# Editing a minibinder against a DUF4252 protein

The target was a DUF4252 domain-containing protein from Bacteroidota.

Target sequence: MQKILLTLIILASVLTADAQKARLHNLFDQYEGTKGVTTIKIAKPMFRMLSNLKIDDADVEKIKPLLTKINSIKIMVVEPKAGNSAAANTLRQTVDAAIRNMNYQELMTVTSEANKIKFLAENASGNVLDHLLLSIMGESEQVLMLLDGSISMDDISRLANEK

Starting binder sequence: MSAEEKEERRKKLLALVRFFLLLFKMILAGLADFDDDDDDDDDDDGDGDRERKIYEMARIFGRIASILEEAEDAIRKMMENQ

Predicted complex (target, then binder):
């Protein structure tokens, strides 16, 4: 009896961790069609098409092989028009909750006059960043973007060396 | 934090910002190709609204790219002022 109960507790713990990750992904579905909110989903087939697209830019060609590591990008945008502060507050609270409750670590914050930009990633202790989250809090718009995939910092390090 | 750690962090962030800028450039180019020649598709979710949604997505991606370009400039200035 005790061993059966312990096994069920361990199994439930694993399922709970997966459910918490799924909640962040489902946030974008929950706000689809919400007034003052734009949601965008770019799925795997689009990245395959982009890999075949002719773009006359040498820097773009450097990142085409990296697209195979991306499963989707989901974007939620709140544009402040009169009276849409509730969606903006929800976006801010979602970012704060991701930092506190969902093992996301803040990689960097960039603050300009008009925007505060945060990069967060799950499992940010190594060379590979998983499930990258981009938050832009600005006067004209507020953006939450989730990249479902993996980015190797070694693979993109050359981009910092331009100029 | 040491000066070396700050510089390495800045380089990593610059690489990441550049990666997203290039990614959005690719997405914008892909959306432009769909919009130019293909406004009479078989309906998979709506007729004229699909063209307008593609246009709005391109506007939003362009705005996000502009914000990230501001971030790139800010990071580069911090790297130059050491």
């Amino acid at each position: 009896m005790q061993k059966i109960l312990l096994t069920l507790i361990i199994l439930a713990s694993v399922l709970t961790a997966d459910a918490q990750k799924a909640r962040l992904h489902n946030l974008f579905d929950q706000y689809e069609g919400t007034k003052g909110v734009t949601t965008i989903k770019i799925a795997k087939p689009m990245f395959r098409m982009l890999s075949n697209l002719k773009i006359d830019d040498a820097d773009v060609e450097k990142i085409k092989p990296l697209l195979t590591k991306i499963n989707s990008i989901k974007i939620m945008v709140v544009e402040p028009k009169a009276g849409n502060s509730a969606a903006a507050n929800t976006l801010r609270q979602t970012v704060d909750a991701a930092i506190r409750n969902m093992n996301y670590q803040e990689l960097m914050t960039v603050t300009s006059e008009a925007n505060k930009i945060k990069f967060l990633a799950e499992n940010a202790s190594g060379n590979v960043l998983d499930h990258l989250l981009l938050s832009i809090m600005g006067e004209s718009e507020q953006v939450l973007m989730l990249l479902d995939g993996s980015i190797s910092m070694d693979d993109i390090s050359r981009l910092a060396n331009e100029k | 934090m040491s000066a070396e750690e700050k510089e390495e962090r800045r380089k990593k962030l610059l690489a990441l910002v550049r990666f997203f800028l290039l990614l959005f450039k690719m997405i914008l180019a892909g959306l432009a190709d769909f919009d130019d020649d293909d406004d009479d598709d078989d309906d998979d979710d709506g007729d004229g609204d699909r063209e307008r949604k593609i246009y709005e997505m391109a506007r939003i991606f362009g705005r996000i790219a502009s914000i990230l370009e501001e971030a790139e400039d800010a990071i580069r200035k911090m790297m130059e002022n050491q």

All structures and binding outcomes here are predictions from computed models of the interface, not measurements.

## Variant 1: I27L

Ile27, in the binder's first helix, rested against Ile42 on a target strand. Replacing it with leucine was expected to enhance affinity, and this became the best design so far.

Leu27 still met Ile42, while binder Phe19 gained target Leu147 and Leu159, and some polar contacts lapsed. Leucine branches farther from the backbone than isoleucine, which may have suited both the helix and this hydrophobic surface.

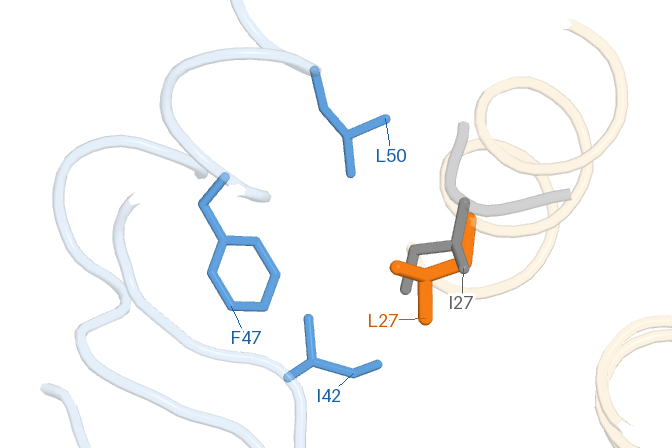
I27L beside target Ile42, Phe47 and Leu50, with the old side chain gray, the new one orange and target residues blue. The close-ups each come from a single predicted structure, whose polar contacts are dashed; the text counts only contacts that most of the models share.

## Variant 2: F61Q

Phe61, in the binder's second helix, lay across the target strand residues Ile40 and Ile75. Glutamine here brought a large predicted loss of affinity and was dropped.

Gln61 only grazed Ile40, and neighboring binder Ile60 lost its contact with that residue. A polar amide was probably a poor substitute for a broad, nonpolar ring.

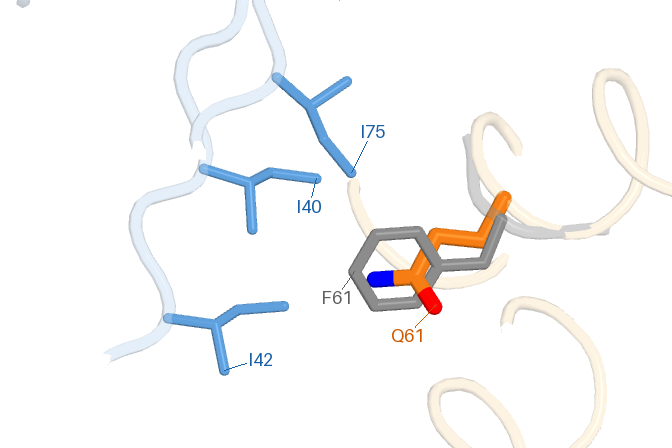
F61Q with target Ile40, Ile42 and Ile75.

## Variant 3: L22R and I67Y

Binder Leu22 touched target Asp59, Val60 and Ile63, and binder Ile67 touched target Asn115, Ile117 and Ile136. With arginine and tyrosine in their places, predicted affinity hardly moved, and neither edit was kept.

Arg22 retained its neighbors and hydrogen-bonded to the Asp59 backbone. Tyr67 left Ile117, reached target Gly138 and hydrogen-bonded to target Glu141. Losses elsewhere, including binder Arg18's salt bridge to Asp59, may have offset the new bonds.

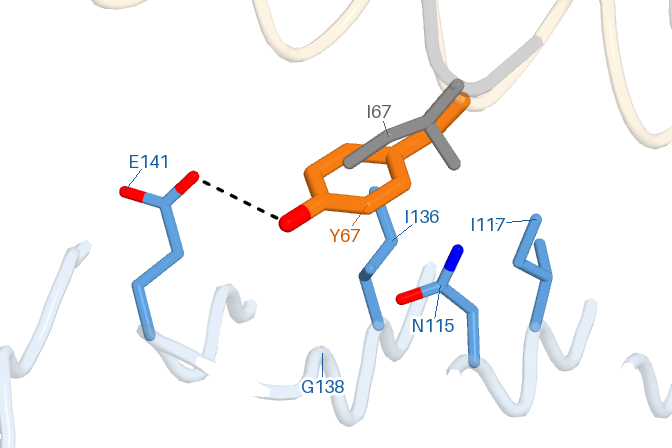
I67Y among target Asn115, Ile117, Ile136, Gly138 and Glu141.

## Variant 4: A15I and L23G

Binder Ala15 sat against target Ile156 and Ser157, and binder Leu23 against target Ile63 and Ile73. The paired edits were expected to reduce affinity and were discarded.

Ile15 added target Ala160, but Gly23 kept only a faint contact with Ile63. Glycine removes hydrophobic bulk and tends to destabilize helices, making it a plausible cause, although neither edit was tested alone.

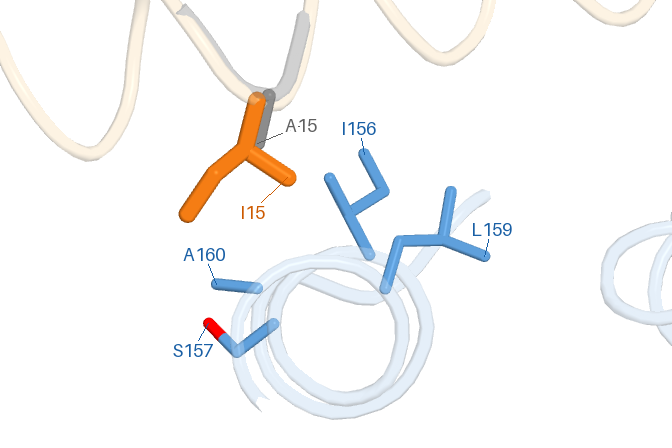
A15I near target Ile156, Ser157, Leu159 and Ala160.

## Variant 5: L27V and F61Y

Binder Leu27 contacted target Ile42, while binder Phe61 covered target Ile40 and Ile75. The result was a predicted loss of affinity, so both residues stayed as they were.

Val27 merely brushed target Ile42 and Leu50, whereas Tyr61 kept the ring's contacts and added Ile42. Valine may have been too short, or the tyrosine hydroxyl unwelcome among isoleucines; this variant could not separate the two.

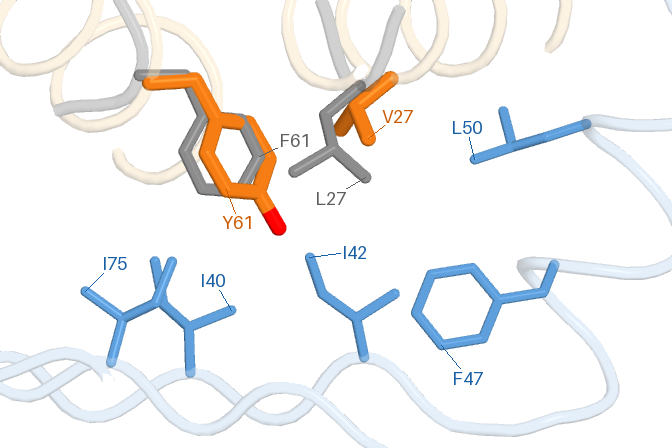
F61Y and L27V with target Ile40, Ile42, Phe47, Leu50 and Ile75.

## Variant 6: F20Y and L22F

Binder Phe20 faced the target strand residues Phe119, Leu132, Leu134 and Met145, and binder Leu22 faced the target helix residues Asp59, Val60 and Ile63. Together the edits gave a predicted gain in affinity and joined I27L in the best design so far.

Tyr20 retained all its partners except Leu132. Phe22 kept its own and also reached target Leu159. The larger side chain at 22 may have helped by spanning two target helices, but the credit belonged to the pair.

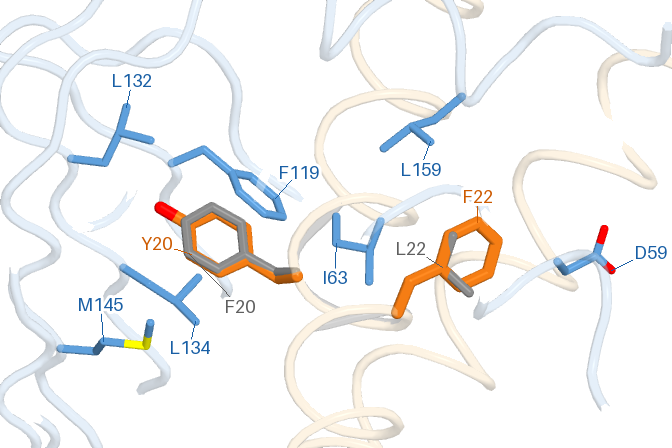
F20Y and L22F with target Asp59, Ile63, Phe119, Leu132, Leu134, Met145 and Leu159.

## Variant 7: R9Y and M26A

Binder Arg9 leaned on target Met108, and binder Met26 nestled among target Leu50, Ile55, Val60, Ile63, Lys64 and Leu67. Predicted affinity stayed level with the best design so far, and the edits were not adopted.

Tyr9 still met Met108, but Ala26 reached only Val60. New contacts, including a salt bridge from binder Lys25 to target Asp57, may have compensated.

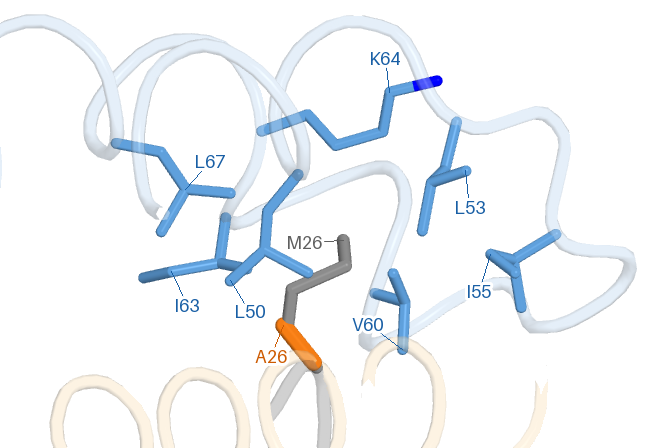
M26A amid target Leu50, Ile55, Val60, Ile63, Lys64 and Leu67.

## Variant 8: A15G

Binder Ala15 adjoined Ile156 and Ser157 on a target helix. Removing its methyl group made little difference to predicted affinity, and alanine was retained.

Gly15 lightly touched target Ile156, Leu159 and Ala160, while binder Lys11 and Arg18 gained contact with Ala160. The methyl group apparently contributed little overall.

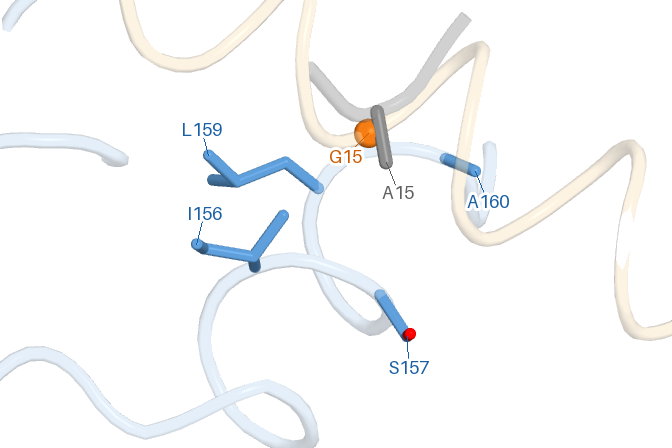
A15G beside target Ile156, Ser157, Leu159 and Ala160.

## Variant 9: L16F

Binder Leu16 was surrounded by target Leu107, Met108, Phe119, Met153 and Ile156. Phenylalanine was expected to leave affinity about the same and was not carried forward.

The ring exchanged Met108 for target Leu129, suggesting that this hydrophobic pocket accepted more bulk without rewarding it.

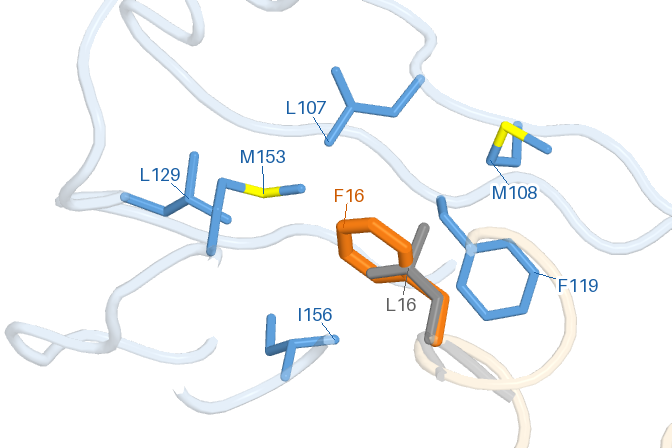
L16F among target Leu107, Met108, Phe119, Leu129, Met153 and Ile156.

## Variant 10: F61H

In the best design so far, binder Phe61's steady partner was target Ile40. Histidine was expected to reduce affinity sharply and was rejected.

His61 made no lasting contact with the target, and binder Leu13 lost target Val110 and Phe119. As with glutamine, polarity was the likely problem: an aromatic ring alone did not seem sufficient.

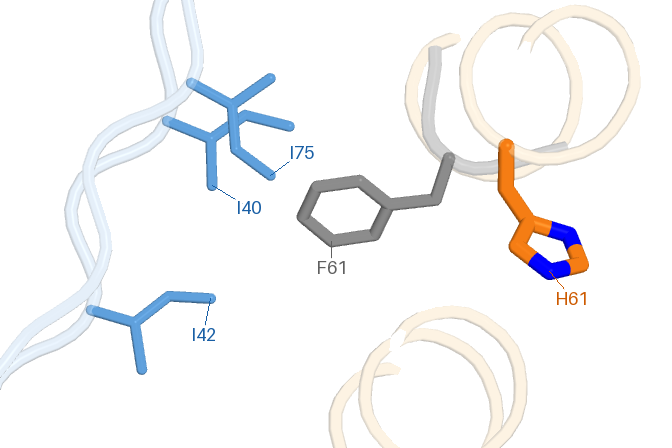
F61H with target Ile40, Ile42 and Ile75.

## Variant 11: M57E

Binder Met57 also lay against target Ile40. Glutamate produced neither a clear predicted gain nor a loss, so methionine stayed.

Glu57 preserved the contact. Its methylene groups perhaps touched Ile40 while its charge remained in water, which would explain why polarity was tolerated so near position 61.

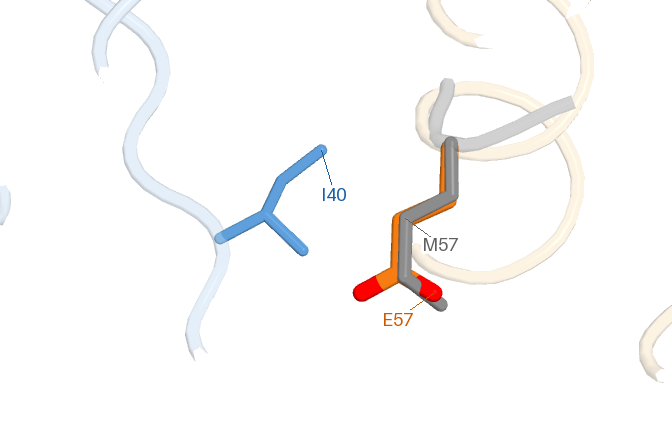
M57E next to target Ile40.

## Variant 12: K12R and E70D

Binder Lys12 touched target Met108 and Met153, while binder Glu70 had no consistent target partner. These charge-preserving edits left predicted affinity essentially unchanged and were set aside.

Arg12 kept only Met153, and Asp70 remained unengaged. Both positions probably lay at the margin of the interface.

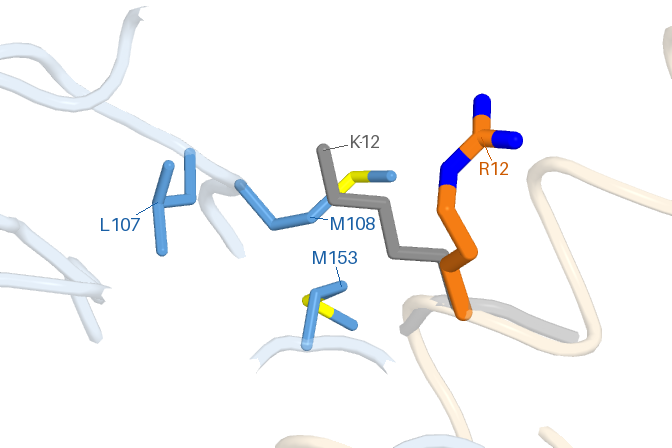
K12R near target Leu107, Met108 and Met153.

## Variant 13: M26A

Binder Met26, lodged among target Leu50, Ile55, Val60, Ile63, Lys64 and Leu67, was now shortened on its own. No appreciable change in affinity was predicted, and methionine was kept.

Ala26 again met only Val60, as binder Phe22, Leu23 and Lys25 picked up target Lys62, Ile70 and Asp57, respectively. A side chain with many neighbors thus appeared dispensable, possibly because nearby residues adjusted.

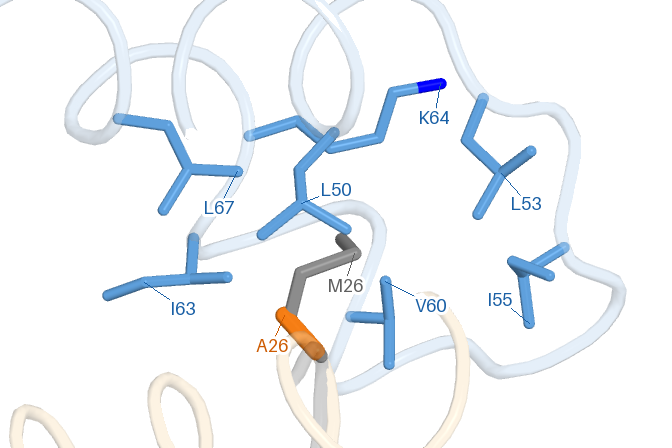
M26A with target Leu50, Ile55, Val60, Ile63, Lys64 and Leu67.

## Variant 14: K12R

Binder Lys12, which ran alongside target Met108 and Met153, became arginine with no accompanying edit. Predicted affinity held steady, and lysine remained.

Arg12 only skimmed those methionines, suggesting that close contact here mattered little.

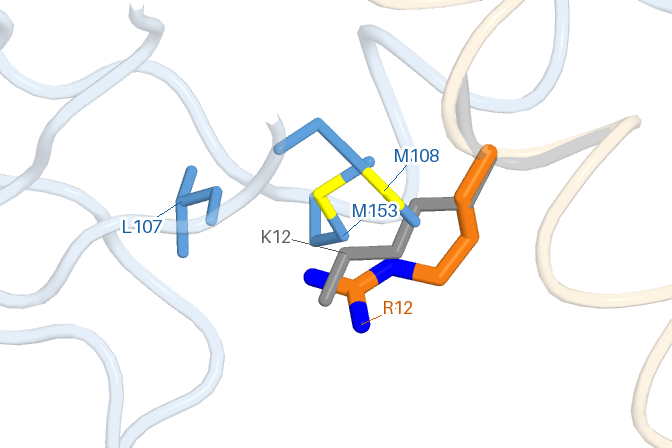
K12R alongside target Leu107, Met108 and Met153.

## Variant 15: D33F

Binder Asp33 contacted Leu53 in a target loop. Exchanging the acid for phenylalanine was neutral for predicted affinity, and the edit was not kept.

Phe33 met the same leucine and found no new partner. The site may have been too exposed to bury a ring usefully.

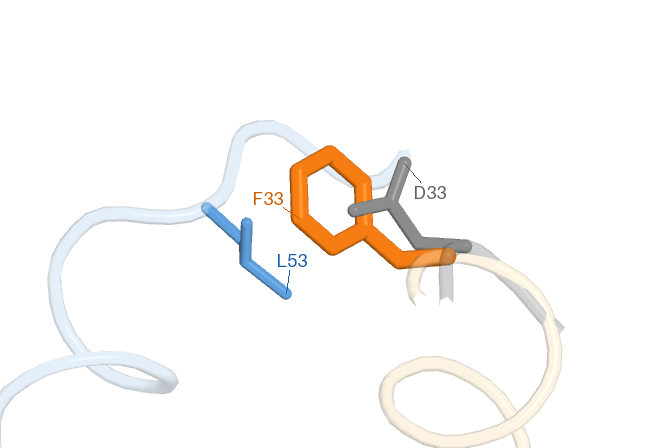
D33F beside target Leu53.

## Variant 16: R9Y and L16F

Binder Arg9 touched target Met108, which also lined the pocket around binder Leu16, along with target Leu107, Phe119, Met153 and Ile156. With both positions aromatic, expected affinity was much as before, and neither edit was adopted.

Both rings preserved the old contacts, and Phe16 added target Leu129. Leucine presumably filled the pocket well enough already.

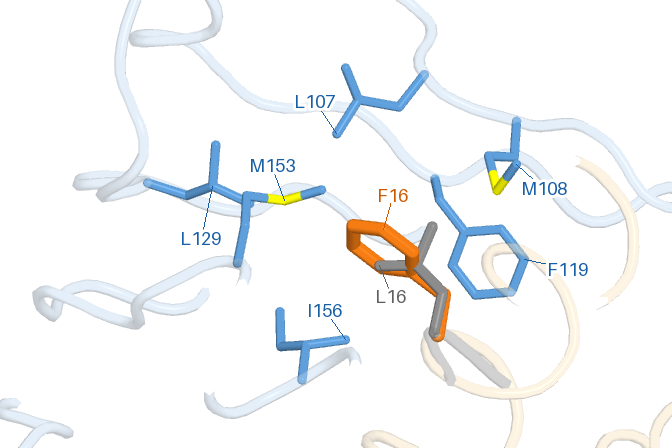
L16F with target Leu107, Met108, Phe119, Leu129, Met153 and Ile156.

## Variant 17: I75V

Ile75, late in the binder's second helix, made only glancing contact with target Val110. Valine had no evident effect on predicted affinity, so isoleucine stayed.

Val75 had no persistent target contact, but there had probably been little to lose.

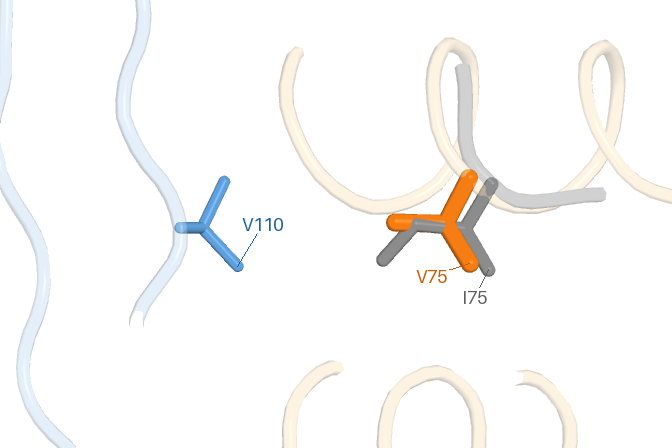
I75V near target Val110.

## Variant 18: L16F and A29I

Binder Leu16 occupied the pocket formed by target Leu107, Met108, Phe119, Met153 and Ile156, and binder Ala29 touched Ile55 in a target loop. Enlarging both gave similar predicted affinity, and neither edit was retained.

Phe16 again traded Met108 for target Leu129, while Ile29 still met only Ile55. The added bulk seemingly found little more surface to cover.

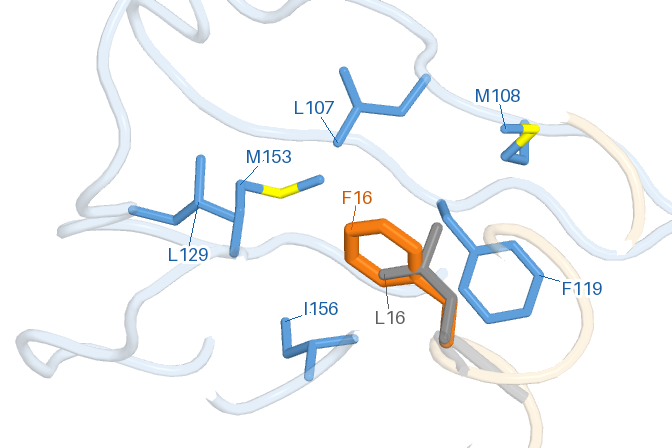
L16F amid target Leu107, Met108, Phe119, Leu129, Met153 and Ile156.

## The final design

The best design overall was variant 6, carrying I27L, F20Y and L22F. It was expected to bind more tightly than the starting design, and its interface was modeled with confidence.

Final binder sequence: MSAEEKEERRKKLLALVRFYLFLFKMLLAGLADFDDDDDDDDDDDGDGDRERKIYEMARIFGRIASILEEAEDAIRKMMENQ

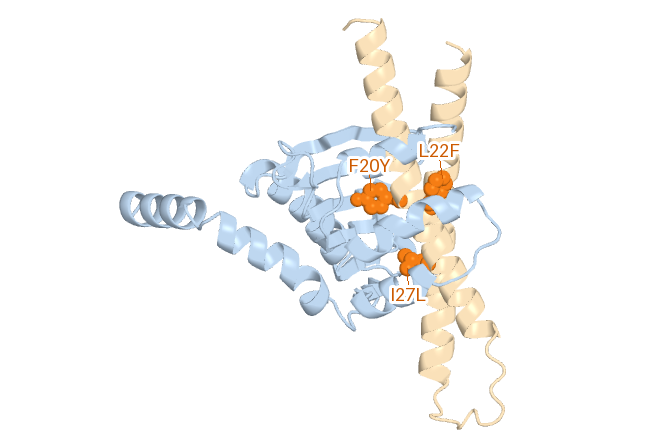
The final complex, with the target pale blue, the binder pale orange and side chains that differ from the start as orange spheres.

## What this target wants from a binder

The predictions favor a broad hydrophobic face. On the binder's first helix, Leu13, Leu16, Phe19, Tyr20, Phe22, Leu23, Phe24 and Leu27 supplied much of it, though 13, 19 and 24 were never edited. Leucine is favored over isoleucine at 27, as is the Tyr20 and Phe22 pair over the starting residues. Position 16 accepts leucine or phenylalanine.

On the second helix, the clearest predicted preference is for nonpolar phenylalanine at 61, against target Ile40. Binder Ile60, Ile64 and Ile67 extended that face, flanked by untested salt bridges from binder Arg59 and Arg63 to target Glu79 and Glu141.

The predictions argue most strongly against glutamine or histidine at 61. They also disfavor A15I with L23G and L27V with F61Y, both pairs that shortened an interface leucine. The edits tried at binder positions 9, 12, 26, 29, 33, 57, 70 and 75 made little predicted difference, so these look like more forgiving places to vary the sequence.